Designing a minibinder for a DUF3293 protein

The target is the DUF3293 domain-containing protein from Planctobacterium marinum.

Target sequence: MKKNAEAQVFRLWKAYQDIKIHTASAKSLISATGFIISACNPRSQLCEQSFNRRKTQKLQRYLESNHIEFKLLLVGDVTFSWSEPSFLIFATESQARNLARIYQQNAVYQLKQGELWLVPVLLGQVTPTSMGPVSTFISGNS

Starting binder sequence: MKPYISKKENLKEMKQLLRKAVKKLKKLPKGSEEYKITKKAIGPIINFLKSLMNTPEEEEELKKFLKKIFKE

A model of the two together, with the target as the first chain:
Amino acid sequence: MKKNAEAQVFRLWKAYQDIKIHTASAKSLISATGFIISACNPRSQLCEQSFNRRKTQKLQRYLESNHIEFKLLLVGDVTFSWSEPSFLIFATESQARNLARIYQQNAVYQLKQGELWLVPVLLGQVTPTSMGPVSTFISGNS
Amino acid sequence: MKPYISKKENLKEMKQLLRKAVKKLKKLPKGSEEYKITKKAIGPIINFLKSLMNTPEEEEELKKFLKKIFKE
């Protein structure tokens, strides 16, 4: 039914906004412009840790081989019942969206001078959504 | 120009993140929500560090680092 499928999409969209970010470099994020992407759990389907590790290593090697500067982050839910190794990449929107499609990611995060946005890639029926200053999502910043 | 130093710098930052988390656990009340969240982050940080190791020398160095921070 369309109503139930649309409700599922909006539940995912809200869940993607209820996150915490673990980083040693909060200062580098609060004014950053770039994209936060993951290679884990294609289409938000939980995968084995070994699968996610291999995809993460592949993404890291790609970034290094193509000279794309990045920072390592952990992104998880507010209670950290799940978490994903993630990459803040300093790249164009086109590069970030292409990588997200390759790794079958429903969405990416975008930083616009420290403002965090949730940007759909594979997920339909949603539009780019402002989440506010990234500083409010950084664990241990308070 | 620093085209290939990002792994070293990111490794240093991830190690620093782990050190801060462990130090924070020592200060936080064990029943607090912040303690529970911080404790849950330890494993994922260690796993991320392990995924970055390519040689036995790097793995041994990480083992020494982990031993040091959990003894402090």
């Amino acid at each position: 039914m369309k109503k139930n499928a649309e409700a599922q999409v909006f539940r995912l969209w809200k869940a993607y906004q209820d996150i915490k970010i673990h980083t040693a470099s909060a200062k580098s994020l609060i004014s950053a412009t770039g994209f936060i992407i993951s290679a884990c759990n294609p289409r938000s389907q939980l995968c084995e840790q070994s699968f996610n590790r291999r995809k993460t290593q592949k993404l890291q090697r790609y970034l290094e081989s193509n000279h794309i500067e990045f920072k390592l982050l952990l992104v998880g839910d507010v209670t950290f019942s799940w978490s994903e190794p993630s990459f803040l990449i300093f790249a164009t929107e086109s590069q970030a969206r292409n990588l997200a499609r390759i790794y079958q990611q429903n969405a990416v995060y975008q930083l616009k001078q420290g403002e965090l946005w949730l940007v759909p890639v594979l997920l339909g029926q949603v539009t780019p959504t402002s989440m506010g200053p990234v500083s409010t999502f950084i664990s241990g910043n308070s | 120009m620093k085209p290939y130093i990002s792994k070293k710098e990111n490794l240093k930052e991830m190690k620093q993140l782990l050190r801060k988390a462990v130090k924070k656990l020592k200060k936080l009340p064990k029943g607090s929500e912040e303690y529970k969240i911080t404790k849950k982050a330890i494993g994922p940080i260690i796993n991320f560090l392990k995924s970055l190791m390519n040689t036995p020398e790097e793995e041994e160095e990480l083992k020494k680092f982990l031993k040091k921070i959990f003894k402090e």

All structures and binding effects here are computed predictions, not measurements.

Q: The binder's loop residue P3 has no lasting contact with the target. Should the P3M candidate bind worse than the starting design?

A: No, it is predicted to bind better. M3 rests against target H67, and binder K7 gains contact with target E64. Methionine's reach, or the backbone freedom gained by removing proline, may help. This candidate becomes the template, the best design so far, on which new mutations are made.

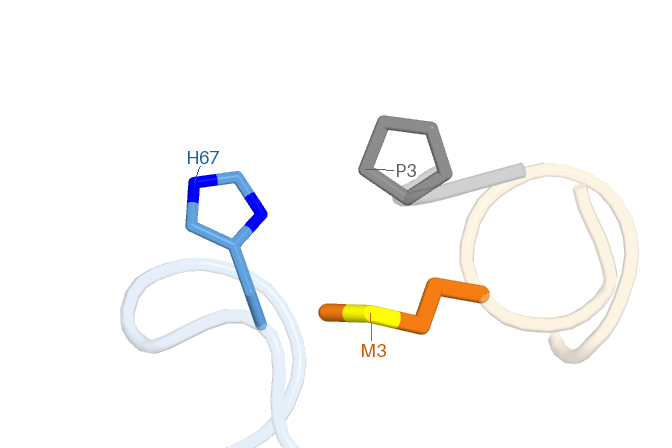
P3M near target H67, with the old side chain gray, the new one orange and the target blue. These views use one predicted model apiece and draw its polar contacts as dashes; the text counts only contacts that most of the models share.

Q: In the binder's second helix, S51 touches target R53 and hydrogen bonds through its backbone to target Q57. Does S51T make a better binder?

A: Yes, in the prediction it does. T51 keeps both interactions and also packs against target T56 and Q57, probably through its extra methyl group. Although binder K7 and F48 each lose a contact, S51T joins the template.

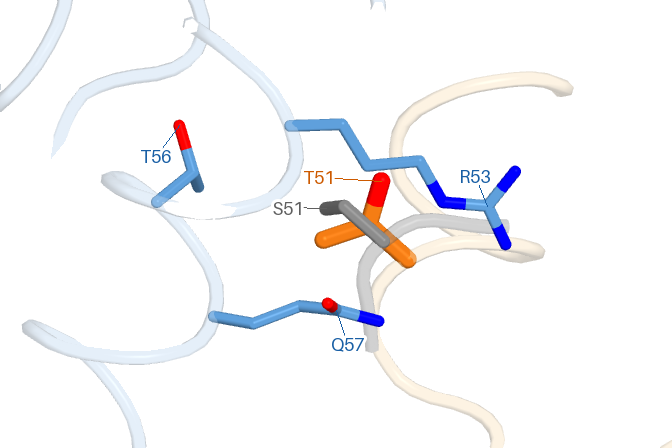
S51T with target R53, T56 and Q57.

Q: Binder N10, in the first helix, touches target F70 and L72 and hydrogen bonds to their backbones. F48, in the second, lies against target L72, P85 and F87. Does N10Y with F48M weaken or strengthen the association?

A: It weakens the predicted association greatly. No reliable bound arrangement emerges, so there are no new contacts to read. Tyrosine may be unable to replace asparagine's bonds to the target strand, but either mutation could be responsible.

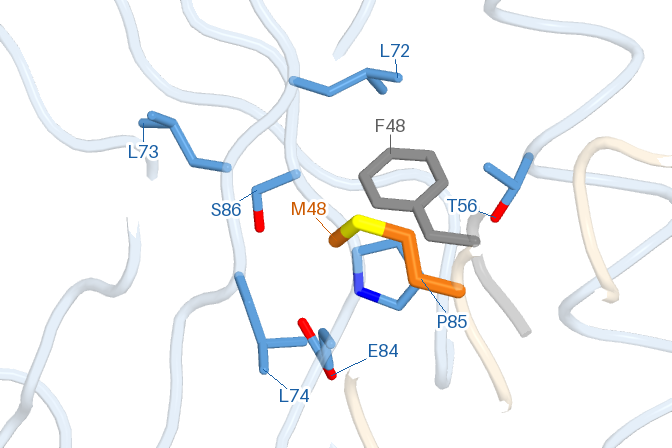
F48M among target residues including L72, L74 and P85.

Q: F48Y alone adds a hydroxyl to the binder ring that meets target L72, P85 and F87. Should this candidate bind worse than the template?

A: Yes, it is expected to bind worse. Y48 keeps target L72 and P85 and hydrogen bonds to the backbone of S86, but loses F87. The new bond may not repay the cost of bringing a polar group into a greasy patch.

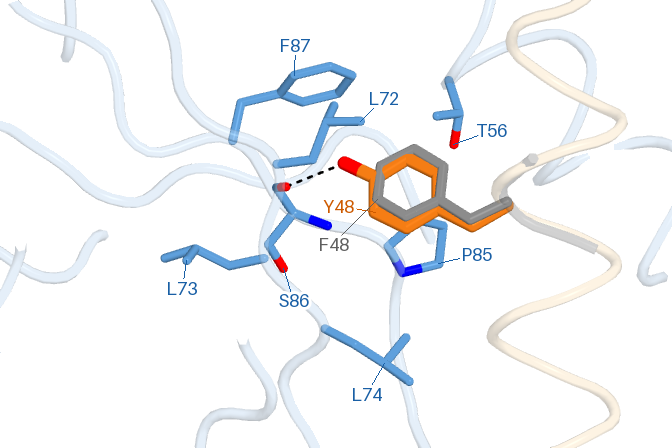
F48Y among target residues including L72, P85, S86 and F87.

Q: Binder E9 forms a salt bridge with target K71, beside N10's bonds to target F70 and L72. Do E9R and N10D make a better binder?

A: No, a far worse one by prediction. R9 has no stable partner, and D10 touches target L72 without either hydrogen bond. Binder K40 loses target F80, while F48 trades target F87 for L73. Arginine likely suits the positive lysine poorly, and aspartate lacks asparagine's hydrogen bond donor, so both may contribute.

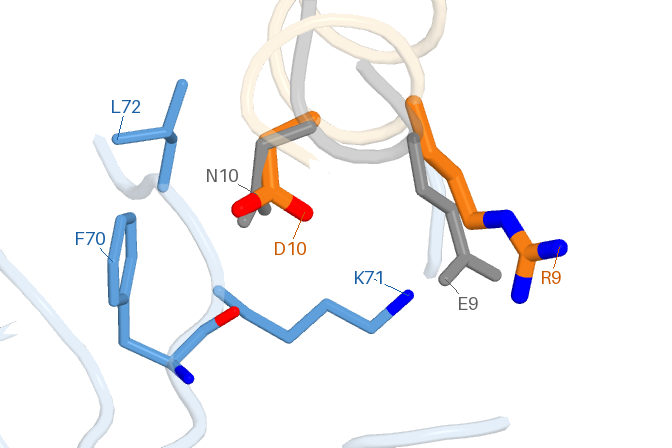
N10D and E9R with target F70, K71 and L72.

Q: In the template, M3 now touches target E64, L17 meets target H22, T23 and A24, and T51 meets target R53, T56 and Q57. Does combining M3R, L17S and T51Q weaken or strengthen the association?

A: It sharply weakens the modelled association. R3 makes no lasting contact, S17 hydrogen bonds to target H22 but packs only against A24, and Q51 stops packing against target T56 and Q57. Lost nonpolar contact is a plausible cause, though no single mutation can be blamed.

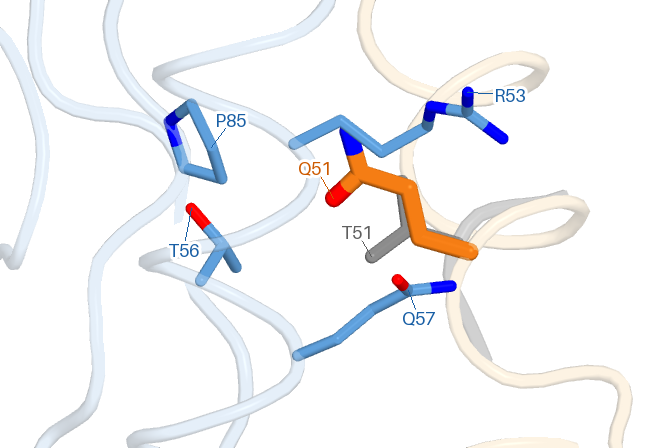
T51Q with target R53, T56, Q57 and P85.

Q: Binder M3 touches target E64, N10 holds the target strand at F70 and L72, and A41 sits against target H22 and F80. Should a candidate with M3Y, N10W and A41N bind worse than the template?

A: Yes, it is predicted to bind much worse, and it cannot be placed on the target with confidence. Both candidates with an aromatic residue at position 10 end this way, suggesting limited room there, although both carry other mutations.

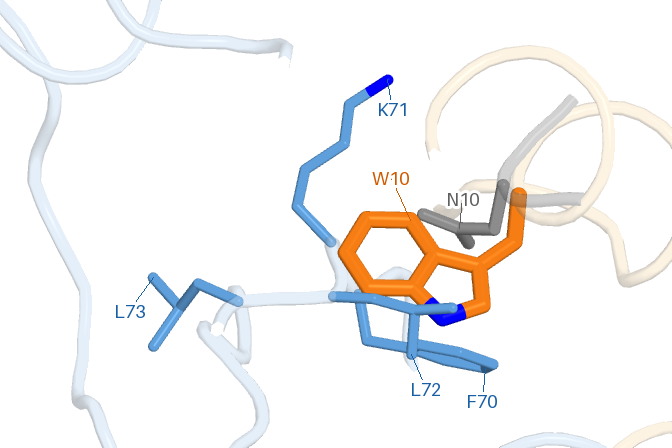
N10W laid onto the template's pose, with target F70, K71, L72 and L73.

Q: On the binder's first helix, E13 hydrogen bonds to target S25 and forms a salt bridge with target K71. Does E13M make a better binder?

A: No, the prediction is a worse one. M13 touches target A24 but makes neither polar interaction. A nonpolar contact seems a poor exchange for a carboxylate with two partners.

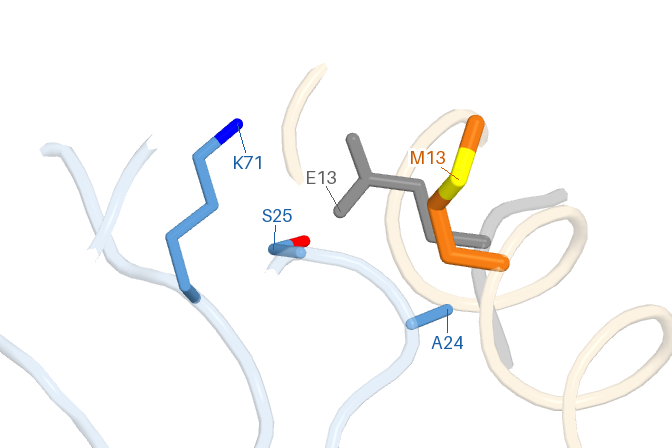
E13M with target A24, S25 and K71.

Q: Binder M1 has no regular partner, while A41, on the second helix, touches target H22 and F80. Does M1E with A41V weaken or strengthen the association?

A: It strengthens the computed association, and both mutations enter the template. E1 stays unengaged and V41 meets the same two rings, while binder P44 gains target F80 and K7 regains target E64. Valine probably fills the space better than alanine, though it is not tested alone.

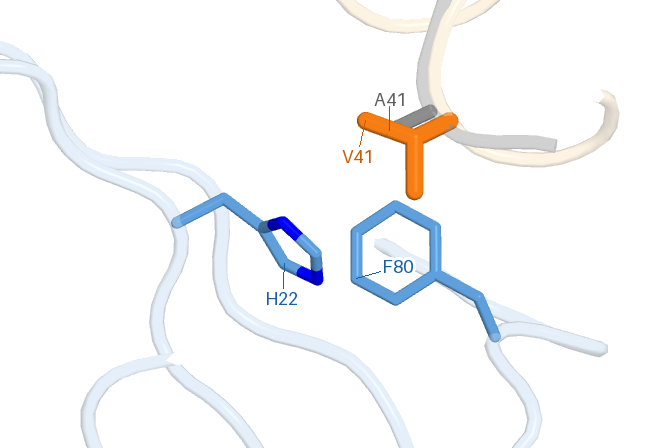
A41V with target H22 and F80.

Q: E13W puts a large ring in place of the binder glutamate that pairs with target S25 and K71. Should it bind worse than the template?

A: Yes, weaker binding is predicted. Like methionine, W13 only packs against target A24, and binder I45 and F48 also lose target L74. The two replacements together suggest that glutamate's polar bonds are what matters here.

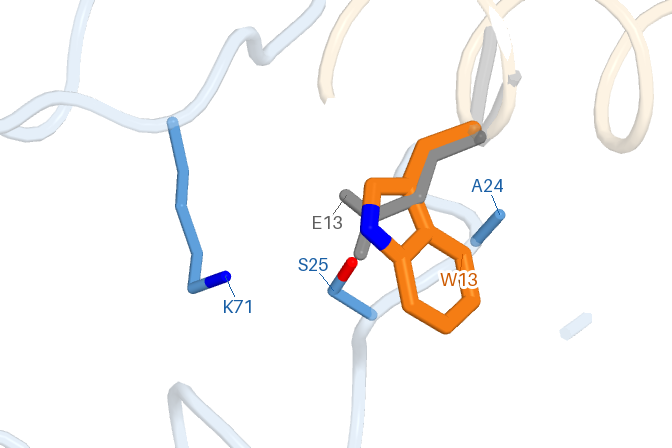
E13W with target A24, S25 and K71.

Q: Binder M53, in a loop, grazes target Q57, and K64, in the third helix, has no persistent contact. Do M53A and K64R make a better binder?

A: No, predicted binding is about the same. Neither A53 nor R64 engages the target, so these positions probably contribute little. The template stays as it is.

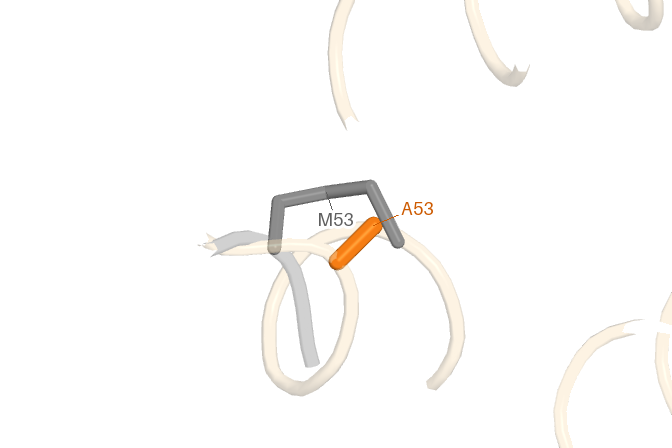
M53A, with no target residue near enough to draw.

Q: Binder L52, late in the second helix, leans on target Q60 and L72. Does L52T weaken or strengthen the association?

A: It does neither appreciably in the model, and is not kept. T52 retains target Q60 but loses L72, and other binder contacts with target E64 and L74 disappear. The contacts do not explain why this costs so little.

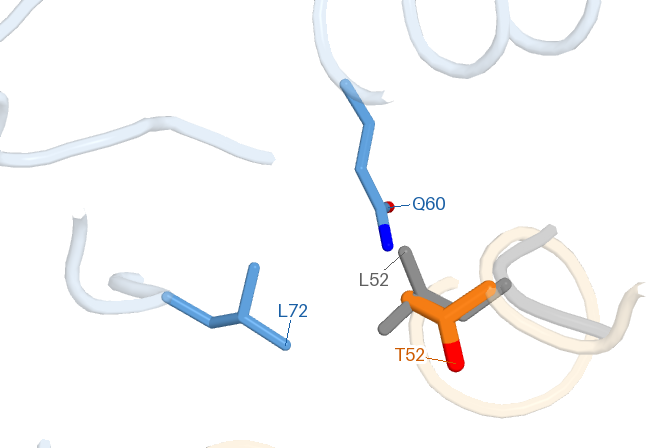
L52T with target Q60 and L72.

Q: Binder M3 has no firm contact in the current template, and I45 touches target L74. Should M3I with I45L bind worse?

A: No, it is expected to bind about as well, leaving the template unchanged. I3 brushes target E69 and L45 keeps target L74, while binder P44 and F48 each lose a contact. Both swaps preserve hydrophobic character and rough size, which may be why they are tolerated.

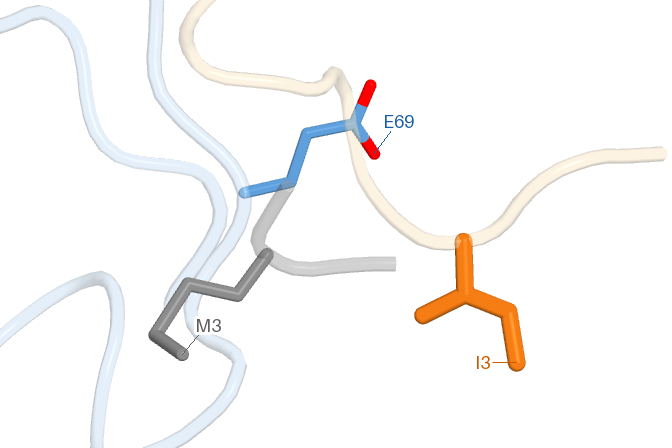
M3I near target E69, with the old binder laid onto the new pose.

Q: On the binder's second helix, P44 touches target L74 and F80, and N47 just reaches target Q49. Loop residue N54 hydrogen bonds to target R61. Do P44G, N47Y and N54R make a better binder?

A: Yes, they are predicted to, and all three join the template. Y47 lies against target Q49, R53 and P85 and hydrogen bonds to the backbones of the first two. R54 forms a salt bridge with target E64, though it sits near the like charge of R61. G44 hardly reaches target L74, which binder I45 and F48 also lose. Tyrosine's ring and hydroxyl plausibly outweigh the losses, but the credit cannot be divided.

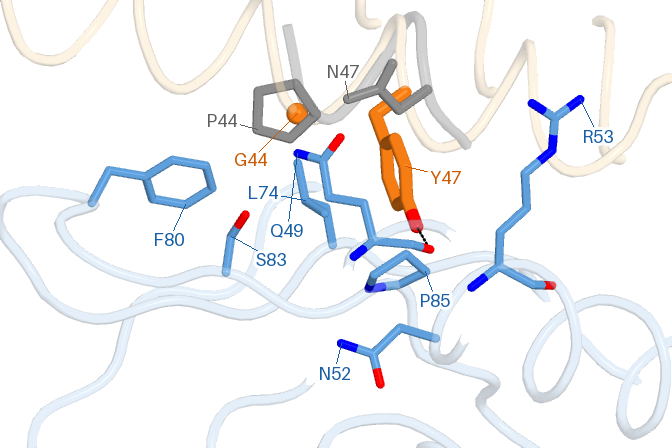
N47Y and P44G among target residues including Q49, R53, L74, F80 and P85.

Q: Binder I5 and K20 have no steady partners, while F48 covers target L72, P85 and F87. Does combining I5L, K20R and F48V weaken or strengthen the association?

A: Neither, as predicted binding is similar, so the template stands. V48 keeps only target P85. However, L5 makes a backbone-to-backbone hydrogen bond with target F70, R20 bonds to the backbone of target A24, and binder M3 and Y4 gain contacts. These gains may offset the missing ring.

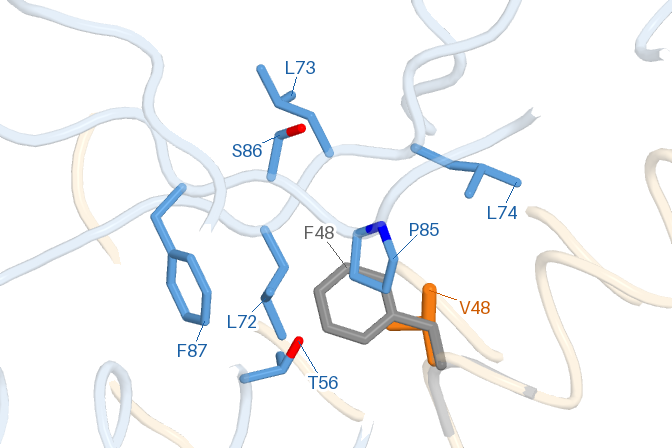
F48V among target residues including L72, P85 and F87.

Q: Binder L17, in the first helix, now rests on target H22 and T23. Should L17R bind worse than the template?

A: No, about the same by prediction, and it is not adopted. R17 hydrogen bonds to target H22 and packs against T23 and A24. Arginine's long hydrocarbon stem may stand in for leucine.

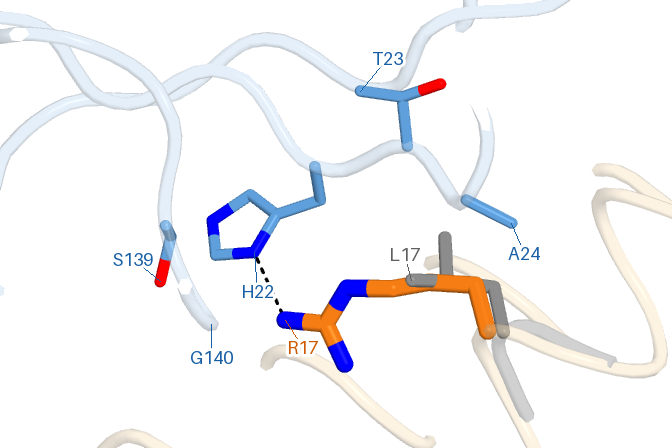
L17R among target residues including H22, T23 and A24.

Q: Binder M14 touches target L72, and T51 fits against target R53, T56 and Q57. Do M14Y and T51R make a better binder?

A: No, the modelled binder is far worse. Y14 adds hydrogen bonds to the backbones of target L72 and L73, while R51 trades all of threonine's contacts for a bond to target Q60. Binder N10 loses its bond to target F70, and Y47 loses target Q49. One or both larger side chains may push their neighbors out of place.

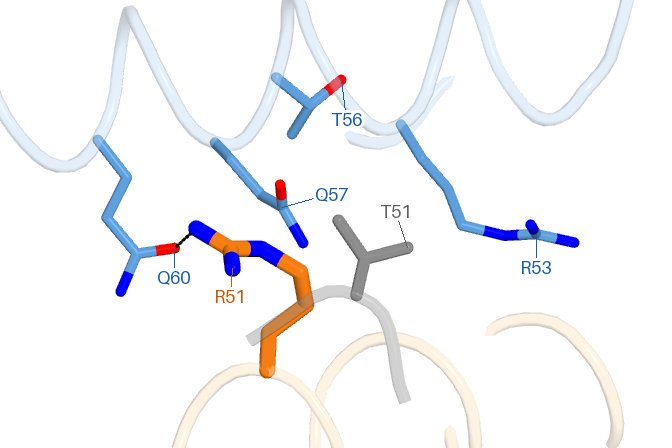
T51R with target R53, T56, Q57 and Q60.

The best design overall carries M1E, P3M, A41V, P44G, N47Y, S51T and N54R. It is predicted to bind far better than the starting design, with a confidently modelled interface.

Final binder sequence: EKMYISKKENLKEMKQLLRKAVKKLKKLPKGSEEYKITKKVIGGIIYFLKTLMRTPEEEEELKKFLKKIFKE

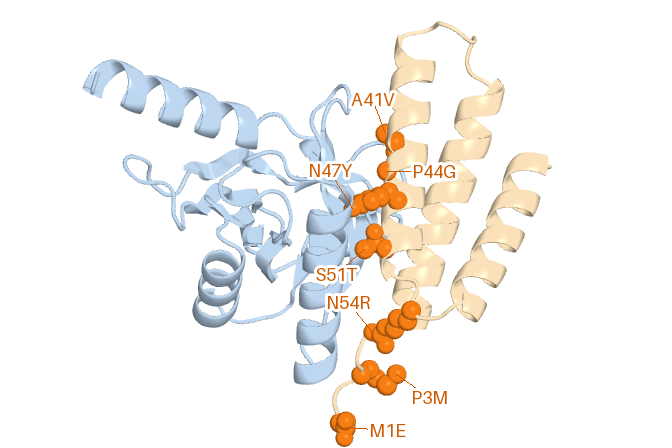
The final complex, with the target pale blue, the binder pale orange and the side chains changed from the start as orange spheres.

On the binder's first helix, the predictions favor specific polar partners: asparagine at 10 for the backbone of target F70 and L72, and glutamate at 13 for target S25 and K71. Methionine at 14 packs against target L72, and position 17 accepts leucine or arginine beside target H22 and T23.

On the second helix they favor a close fit: valine at 41 against target H22 and F80, tyrosine at 47 against target Q49, R53 and P85, phenylalanine at 48 over target L72, P85 and F87, and threonine at 51 against target R53, T56 and Q57. Just beyond, arginine at 54 pairs with target E64. Support for positions 41, 47 and 54 comes only from combined mutations.

The predictions disfavor hydrophobic replacements at 13 and tyrosine at 48. Less certainly, they warn against charge reversal at 9, aromatics or aspartate at 10, and long polar side chains at 51. A new hydrogen bond is no guarantee of better predicted binding when established contacts are lost along the way.